# Mutating a nanobody against a *Clostridioides difficile* transcription antiterminator

The target was a transcription antiterminator from *Clostridioides difficile*, possibly a single domain of it.

Target sequence: MKKKKITSRQKKIILMIVENSKKNIPITISEIAGTLELSSRTVLRDMSGIEKWFDENDFNFVKKPGVGLILEENIENQNFIIEC

Starting nanobody, numbered sequentially along the chain: QVQLQESGGGLVQAGGSLRLSCAASGNTDRIYATGWYRQAPGKERELVASIYRNGRTIYADSVKGRFTISRDNAKNTVYLQMNSLKPEDTAVYYCAALTIEIDEFYYHEASLWDYWGQGTQVTVSS

A model of the two together, with the target as the first chain:
């Protein structure tokens, strides 16, 4: 029922969001794409599943207009995501 | 391939109005959304307004109630009607086109838009 399916590529994107969020640094689609050597279009296609995954696990994923993407979570939850 | 050409910029007094046009040519059937960005000197480009293929419109808070985006499909042209202009609206205005459907949040990331016009200057004097 609450099972979610994310790809290996989506996991890499999630980890980037979490690592930047630990530094309190929002991240953009273009920055993710550049770092992972993907097109921005590929990253965009992955984002709906990533957002659903954050929502299904009750993680506070925030889209800040004009700034970027950030996960507003405590360090325990951040570490939990990384260790999965 | 899509080409975009802006027109209608110019000098206007505060409180005045201008209408910008963005004429699209080429493979225009691929356009999913058309938007207007503006860039003031020393600032980053910011989304002003956008219109989806289905007619839905989105506006920046700073222009709501003053600007209206519209589309004439027969002419492949998108318009930005700018009323009650203020000096802070002074900027180069760019038309941009997006060829994929994405969450409206991502419209704010200018680098994701596929095609851009050359820009048209709008100057609002006090």
């Amino acid at each position: 029922m609450k099972k979610k399916k994310i790809t290996s590529r989506q996991k890499k994107i999630i980890l980037m969001i979490v690592e930047n969020s630990k530094k309190n640094i929002p991240i953009t689609i273009s920055e993710i794409a550049g770092t992972l050597e993907l097109s921005s279009r590929t990253v965009l296609r992955d984002m709906s599943g990533i957002e659903k995954w954050f929502d299904e696990n009750d993680f506070n994923f925030v889209k800040k207009p004009g700034v970027g993407l950030i996960l507003e979570e405590n360090i325990e939850n951040q570490n939990f995501i990384i260790e999965c | 391939q899509v080409q975009l050409q802006e027109s209608g910029g110019g000098l206007v007094q505060a409180g005045g109005s201008l209408r910008l046009s963005c004429a699209a040519s080429g493979n225009t059937d691929r356009i999913y959304a058309t938007g207007w960005y503006r860039q003031a000197p020393g600032k980053e480009r910011e989304l002003v307004a956008s219109i989806y293929r289905n007619g839905r419109t989105i506006y920046a808070d700073s222009v709501k109630g003053r600007f209206t985006i519209s589309r004439d499909n027969a002419k492949n042209t998108v318009y930005l009607q700018m009323n009650s202009l203020k000096p802070e609206d002074t900027a180069v205005y760019y038309c941009a086109a997006l060829t994929i459907e994405i969450d409206e949040f991502y419209y704010h990331e200018a680098s994701l838009w596929d095609y851009w016009g050359q820009g048209t200057q709008v100057t609002v004097s006090s």

All structures and binding outcomes here were computed, not measured in an assay.

## Mutant 1: p.Ile102Leu

Ile102, in the binder's CDR3 loop, rested against target Leu44. Owing to p.Ile102Leu, the complex was predicted to strengthen, and this mutant became the reference, the design on which further mutations were made and judged.

Leu102 kept that contact, while binder Phe105 gained one with target Gly68. Moving the side chain's branch point outward may have improved the hydrophobic fit.

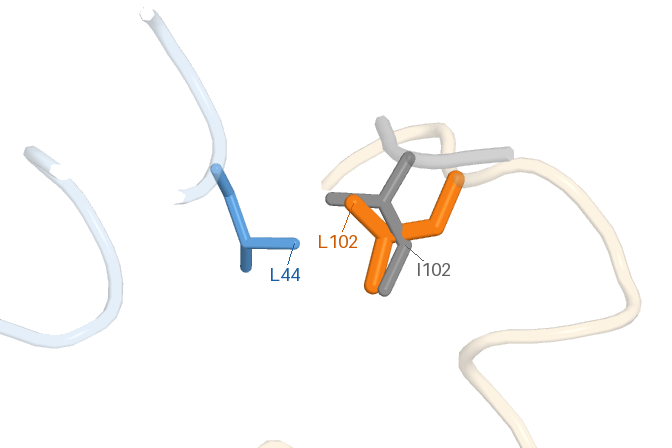
The p.Ile102Leu mutation beside target Leu44, with the old side chain gray, the new one orange and the target blue. Throughout, dashed lines are the polar contacts of just the one model drawn; the discussion ignores those that don't recur across predictions.

## Mutant 2: p.Glu101Asp/p.Glu109Thr

Binder Glu101 had no persistent target contact, whereas Glu109 lay against target Thr28 and Ile29 and hydrogen-bonded to Ser30 and the backbone of Ile29 and Ser30. The mutant was predicted to bind far worse and was discarded.

It could not be placed reliably on the target. Either the shorter acid or the loss of Glu109's reach could have been responsible.

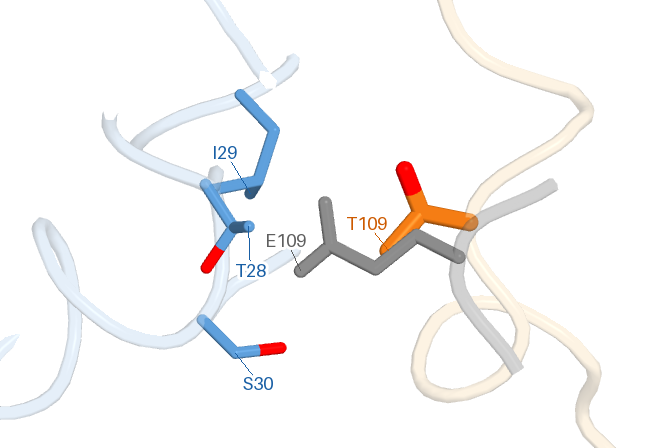
The p.Glu109Thr mutation overlaid on the reference pose, near target Thr28, Ile29 and Ser30.

## Mutant 3: p.Ile100Glu/p.Glu109Thr

Binder Ile100 leaned on target Arg41, and Glu109 made its hydrogen bonds to Ile29 and Ser30. The mutant's predicted engagement with the target intensified, making it the reference.

Glu100 formed a salt bridge with Arg41, while Thr109 retained only packing against Ile29. Binder Ser111 switched its hydrogen bond from target Ser30 to Ser40. Target Pro65 now met binder Glu104 instead of Phe105, and target Ile29 gained Phe105 but lost Leu112. The new charge pair plausibly outweighed the lost hydrogen bonds, although neither mutation was tested alone.

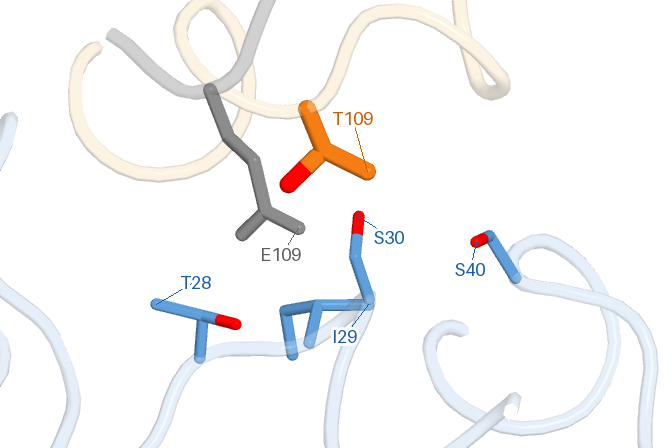
The p.Glu109Thr mutation with target Thr28, Ile29, Ser30 and Ser40.

## Mutant 4: p.Phe105Asp/p.Asp114Tyr

Binder Phe105 nestled among target Ile29, Lys63, Lys64, Gly68 and Leu69, and Asp114 formed a salt bridge with Arg41. Compared with the reference, the mutant's predicted binding was judged far worse, and it was dropped.

No dependable arrangement emerged. Putting a charge against nonpolar surface and removing a salt bridge were both plausible costs.

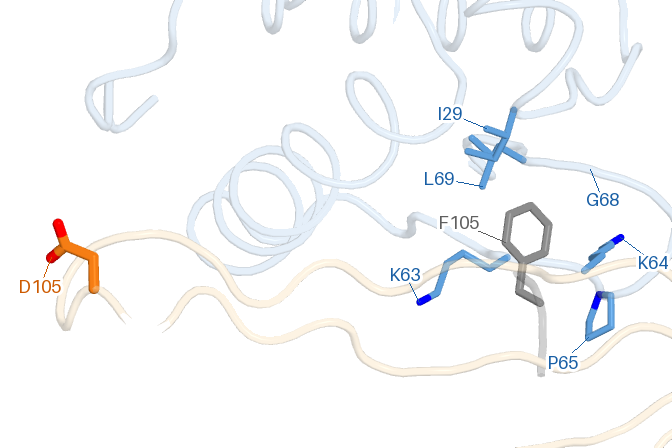
The p.Phe105Asp mutation overlaid on the reference pose, among target Ile29, Lys63, Lys64 and Leu69.

## Mutant 5: p.Phe105Met/p.Tyr106Val

Binder Phe105 occupied its site between target Ile29 and the Lys63–Leu69 segment. Its neighbor Tyr106 touched target Ile29, Leu44 and Met47 and hydrogen-bonded to Glu51. In models of the complex, the mutant bound far less favorably than the reference, which was retained.

Its position was uncertain. Both replacements were hydrophobic, suggesting that nonpolar character alone could not replace the two broad rings and the tyrosine hydroxyl.

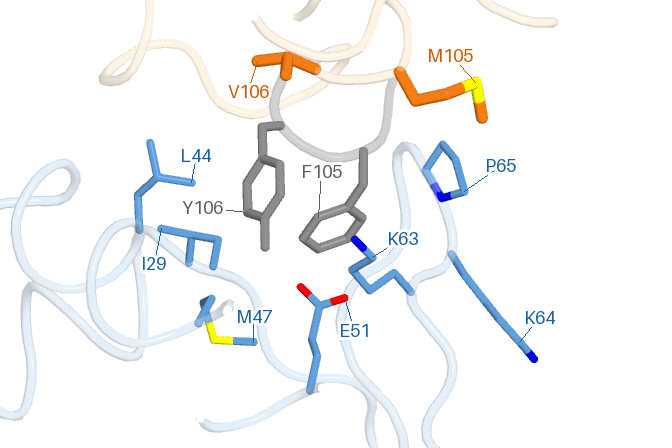
The p.Phe105Met/p.Tyr106Val mutations overlaid on the reference pose, near target Ile29, Leu44, Met47, Glu51 and Lys63.

## Mutant 6: p.Leu102Met/p.Leu112Ser

Both binder leucines touched target Leu44. Leu112 also lay against Ser40 and Arg41, with a backbone hydrogen bond to the latter. With these mutations, the modelled complex weakened greatly, and neither was kept.

The new contacts could not be assigned reliably. Small, polar serine probably covered the target helix poorly, though the flexible methionine may also have contributed.

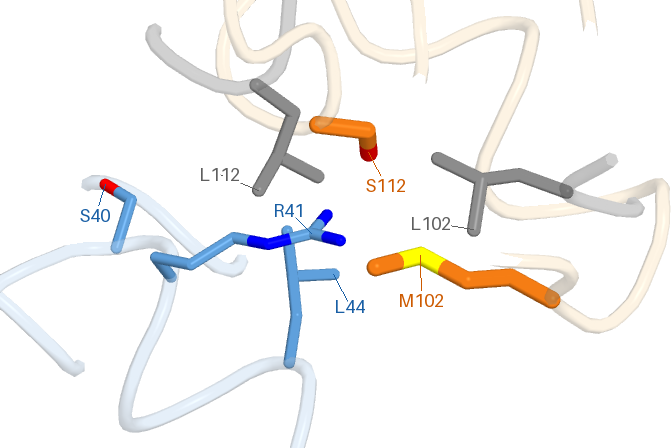
The p.Leu102Met/p.Leu112Ser mutations beside target Ser40, Arg41 and Leu44.

## Mutant 7: p.Asp103Trp/p.Glu104Leu

Binder Asp103 formed a salt bridge with target Lys63, and Glu104 rested on Pro65. The mutant was expected to bind far worse and was set aside.

No convincing binding geometry appeared. Trading a charge pair for a bulky indole seemed the likelier cause, but the leucine's effect could not be separated.

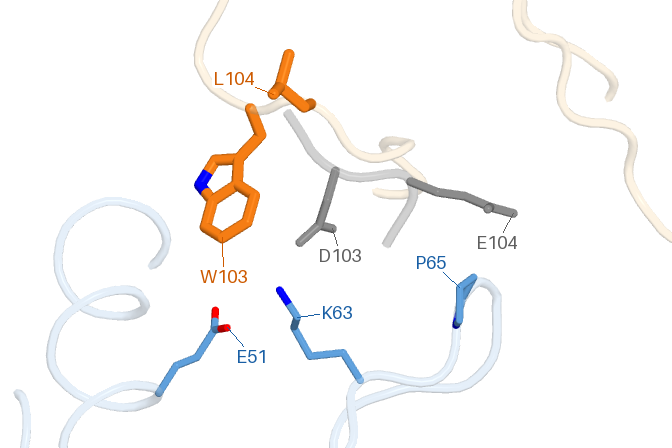
The p.Asp103Trp/p.Glu104Leu mutations overlaid on the reference pose, near target Glu51, Lys63 and Pro65.

## Mutant 8: p.His108Tyr

Binder His108 lay against Pro65 and Gly66 in a target loop. The mutant's computed engagement increased, and it became the reference.

Tyr108 touched the same residues. Proline rings and the exposed backbone at glycine suit flat aromatic partners, so the larger ring may have covered them more fully.

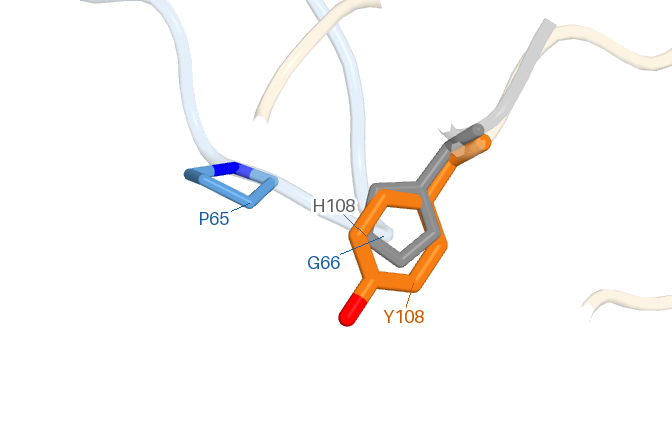
The p.His108Tyr mutation beside target Pro65 and Gly66.

## Mutant 9: p.Tyr108Ser

Binder Tyr108 now covered target Pro65 and Gly66. Set against the reference, the serine mutant's predicted binding was judged far worse, so tyrosine stayed.

The nanobody had no well-defined placement. Serine offered a hydroxyl without a ring, suggesting that the ring was the useful part.

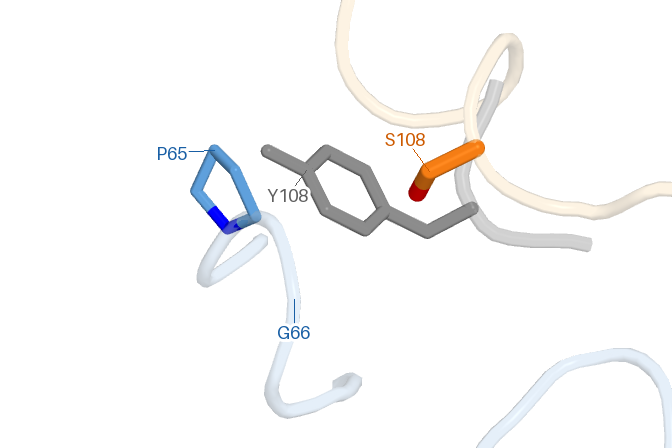
The p.Tyr108Ser mutation beside target Pro65 and Gly66.

## Mutant 10: p.Phe105Trp/p.Leu112Gly

Binder Phe105 bridged target Ile29 and the strands bearing Lys63 and Leu69, while Leu112 covered Ser40, Arg41 and Leu44. In the modelled complex, the mutant bound much less favorably than the reference and was rejected.

Its contacts remained uncertain. Tryptophan may have been too large, or glycine may have removed packing and loosened the loop.

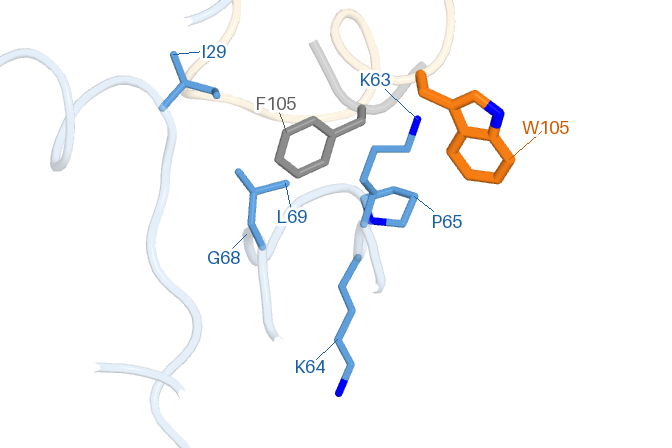
The p.Phe105Trp mutation among target Ile29, Lys63, Lys64 and Leu69.

## Mutant 11: p.Phe105Val/p.Leu112Phe

Here binder Phe105, against the target strands, was made smaller, and Leu112, against the Arg41 helix, larger. As a result, the complex was predicted to weaken sharply, and the reference stood.

No trustworthy arrangement was found. A ring at position 112 apparently could not compensate for one lost at 105, and may itself have crowded the helix.

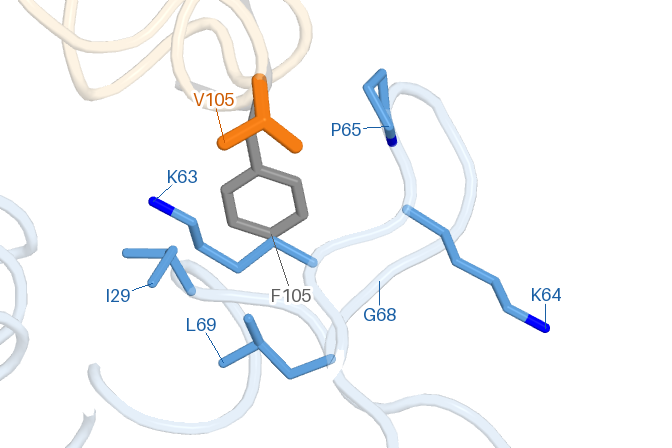
The p.Phe105Val mutation overlaid on the reference pose, among target Ile29, Lys63, Lys64 and Leu69.

## Mutant 12: p.Leu102Ile/p.Glu104Arg

Binder Leu102 touched target Leu44, and Glu104 touched Pro65. The mutant was predicted to bind much worse and was not carried forward.

Its placement was unresolved. Restoring isoleucine undid an earlier gain, and arginine may have been repelled by nearby target Lys63 and Lys64.

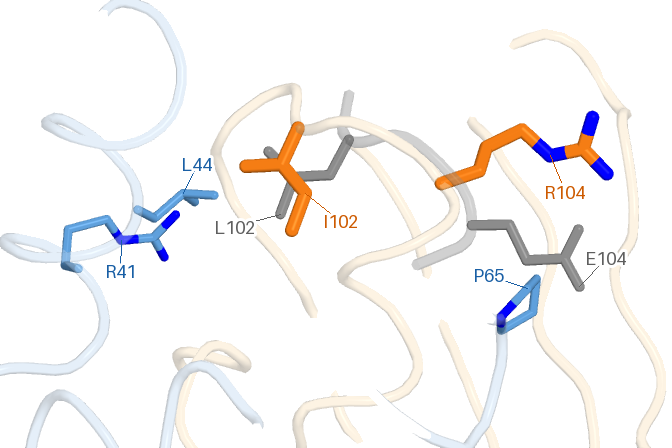
The p.Leu102Ile/p.Glu104Arg mutations with target Arg41, Leu44 and Pro65.

## Mutant 13: p.Thr109Ser/p.Ser111Gln

Binder Thr109 sat against target Ile29, and Ser111 hydrogen-bonded to Ser40. The mutant's expected engagement faded markedly, and both mutations were dropped.

No reliable complex emerged. Losing threonine's methyl group may have reduced packing, while glutamine may have been too long to preserve the hydrogen bond.

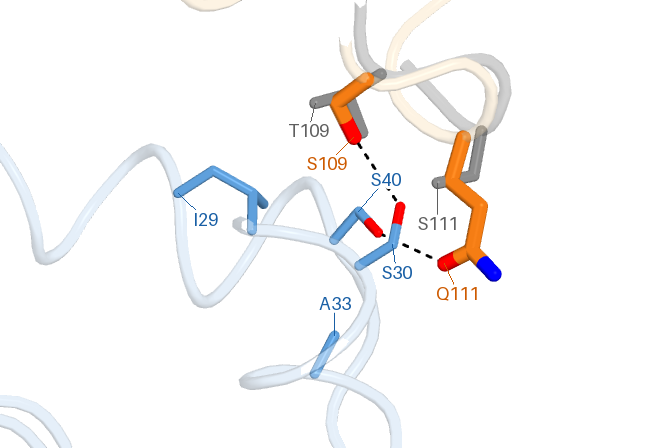
The p.Thr109Ser/p.Ser111Gln mutations with target Ile29, Ser30, Ala33 and Ser40.

## Mutant 14: p.Phe105Leu

Binder Phe105, in contact with target Ile29, Lys63, Lys64, Gly68 and Leu69, was changed alone. Beside the reference, the mutant's computed binding was judged far worse, so phenylalanine remained.

The mutant could not be positioned with confidence. Because leucine is also hydrophobic, the site probably depended on the ring's size and flatness.

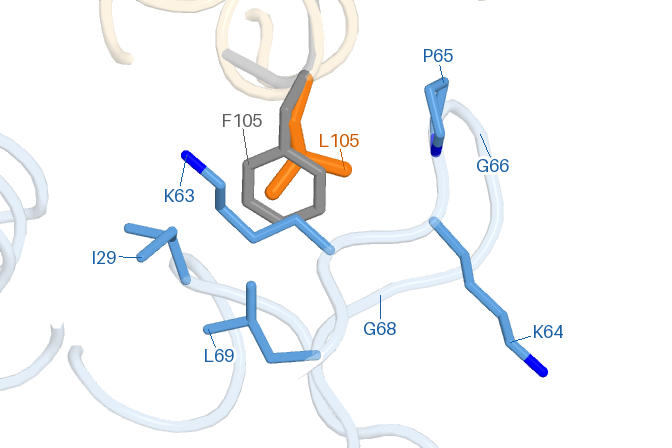
The p.Phe105Leu mutation among target Ile29, Lys63, Lys64, Gly68 and Leu69.

## Mutant 15: p.Tyr52Asp/p.Glu104Ile

Binder Tyr52, in CDR2, made no lasting target contact, and Glu104 lay on target Pro65. In models of the complex, the mutant bound more favorably than the reference and replaced it.

Asp52 likewise found no steady partner, and Ile104 still touched Pro65. Isoleucine may have suited the nonpolar proline better, but the unchanged contacts did not reveal which mutation helped.

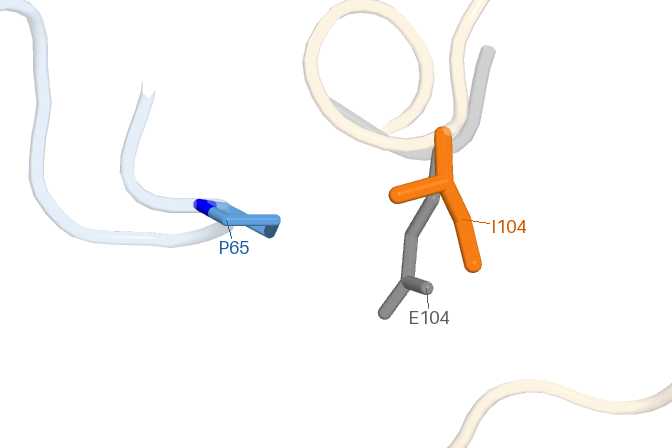
The p.Glu104Ile mutation beside target Pro65.

## Mutant 16: p.Phe105Ala

Binder Phe105 still lay between target Ile29 and the strands. Owing to p.Phe105Ala, the predicted complex weakened greatly, and the mutant was discarded.

Ala105 reached only target Lys63 and Pro65, giving up Ile29, Lys64, Gly68 and Leu69. Binder Asp103 gained packing against Lys63, but that apparently could not offset the missing ring.

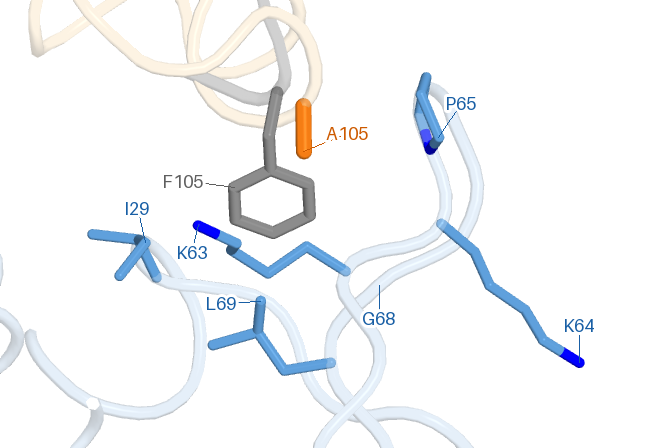
The p.Phe105Ala mutation among target Ile29, Lys63, Lys64, Pro65, Gly68 and Leu69.

## Mutant 17: p.Ile104Val/p.Tyr106Ser

Binder Ile104 touched target Pro65, while Tyr106 met Ile29, Leu44 and Met47, by now without its hydrogen bond to Glu51. The mutant's predicted engagement fell steeply, leaving the reference in place.

Val104 had no consistent contact, and Ser106 only grazed Leu44. Binder Phe105 picked up Pro65, and Asp103 came near the similarly charged target Glu51. Lost packing, perhaps compounded by repulsion, was the likely cause.

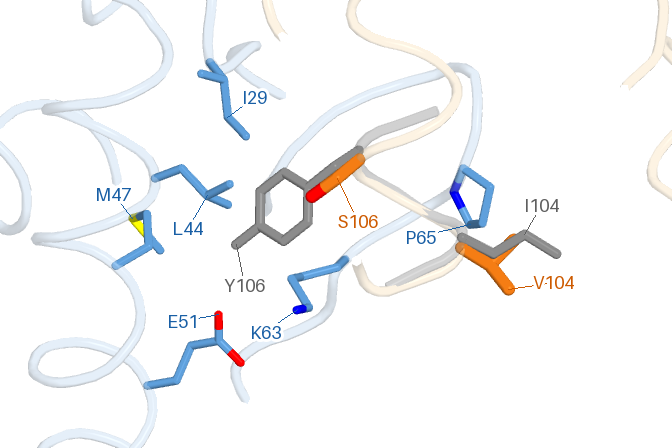
The p.Ile104Val/p.Tyr106Ser mutations with target Ile29, Leu44, Met47, Glu51 and Pro65.

## Mutant 18: p.Tyr108Val

Binder Tyr108 lay across target Pro65 and Gly66. The valine mutant was predicted to bind far worse and was not kept.

Its binding geometry was uncertain. Nonpolar valine fared poorly, as polar serine had, which again pointed to a need for a flat ring.

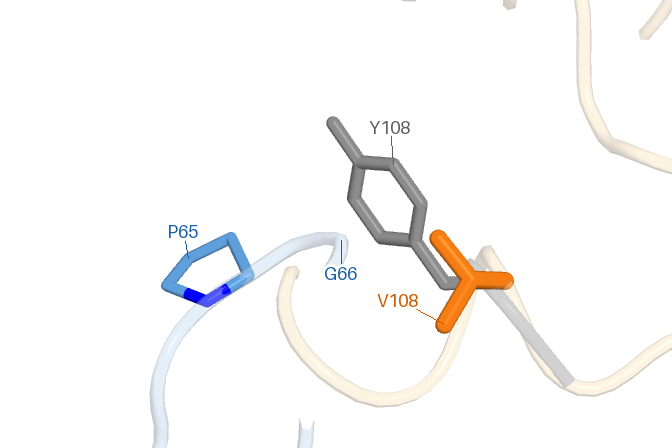
The p.Tyr108Val mutation beside target Pro65 and Gly66.

## The final design

Mutant 15 was the best overall, carrying p.Tyr52Asp/p.Ile100Glu/p.Ile102Leu/p.Glu104Ile/p.His108Tyr/p.Glu109Thr. It was predicted to bind far better than the starting nanobody, through a confidently modelled interface formed by CDR3.

Final sequence: QVQLQESGGGLVQAGGSLRLSCAASGNTDRIYATGWYRQAPGKERELVASIDRNGRTIYADSVKGRFTISRDNAKNTVYLQMNSLKPEDTAVYYCAALTEELDIFYYYTASLWDYWGQGTQVTVSS

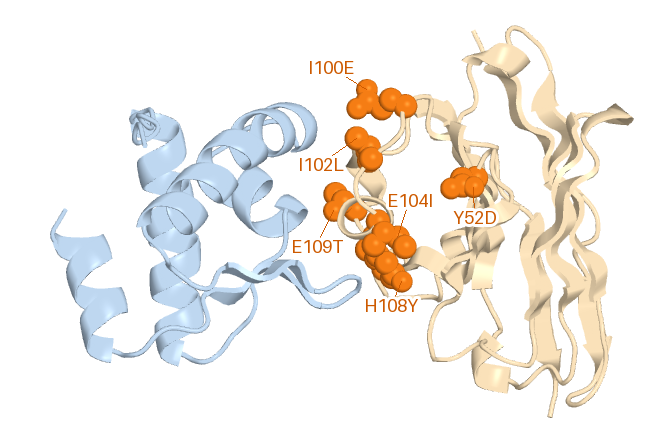
The final complex, with the target pale blue, the binder pale orange and side chains that differ from the start as orange spheres.

## What this target wants from a binder

The predictions most clearly favored aromatic rings at two binder positions tested singly: Phe105, between target Ile29 and the strands, and Tyr108, over target Pro65 and Gly66. Leucine was also preferred to isoleucine at 102, against target Leu44. Paired mutations suggested keeping Tyr106 against target Ile29, Leu44 and Met47, Leu112 against the Arg41 helix, and Ile104 on Pro65.

Around this packing, the favored design met the target's positive charges with acids: Glu100 and Asp114 for Arg41, and Asp103 for Lys63. Small binder residues completed the interface, with Thr109 touching target Ile29 and Ser111 hydrogen-bonding to Ser40.

The predictions argued against replacing the rings at 105 and 108 with smaller side chains, even hydrophobic ones. With less certainty, because those mutations came in pairs, they also disfavored shrinking Tyr106, replacing Leu112, removing the acids at 103 or 114, enlarging Ser111 or placing a positive charge at 104.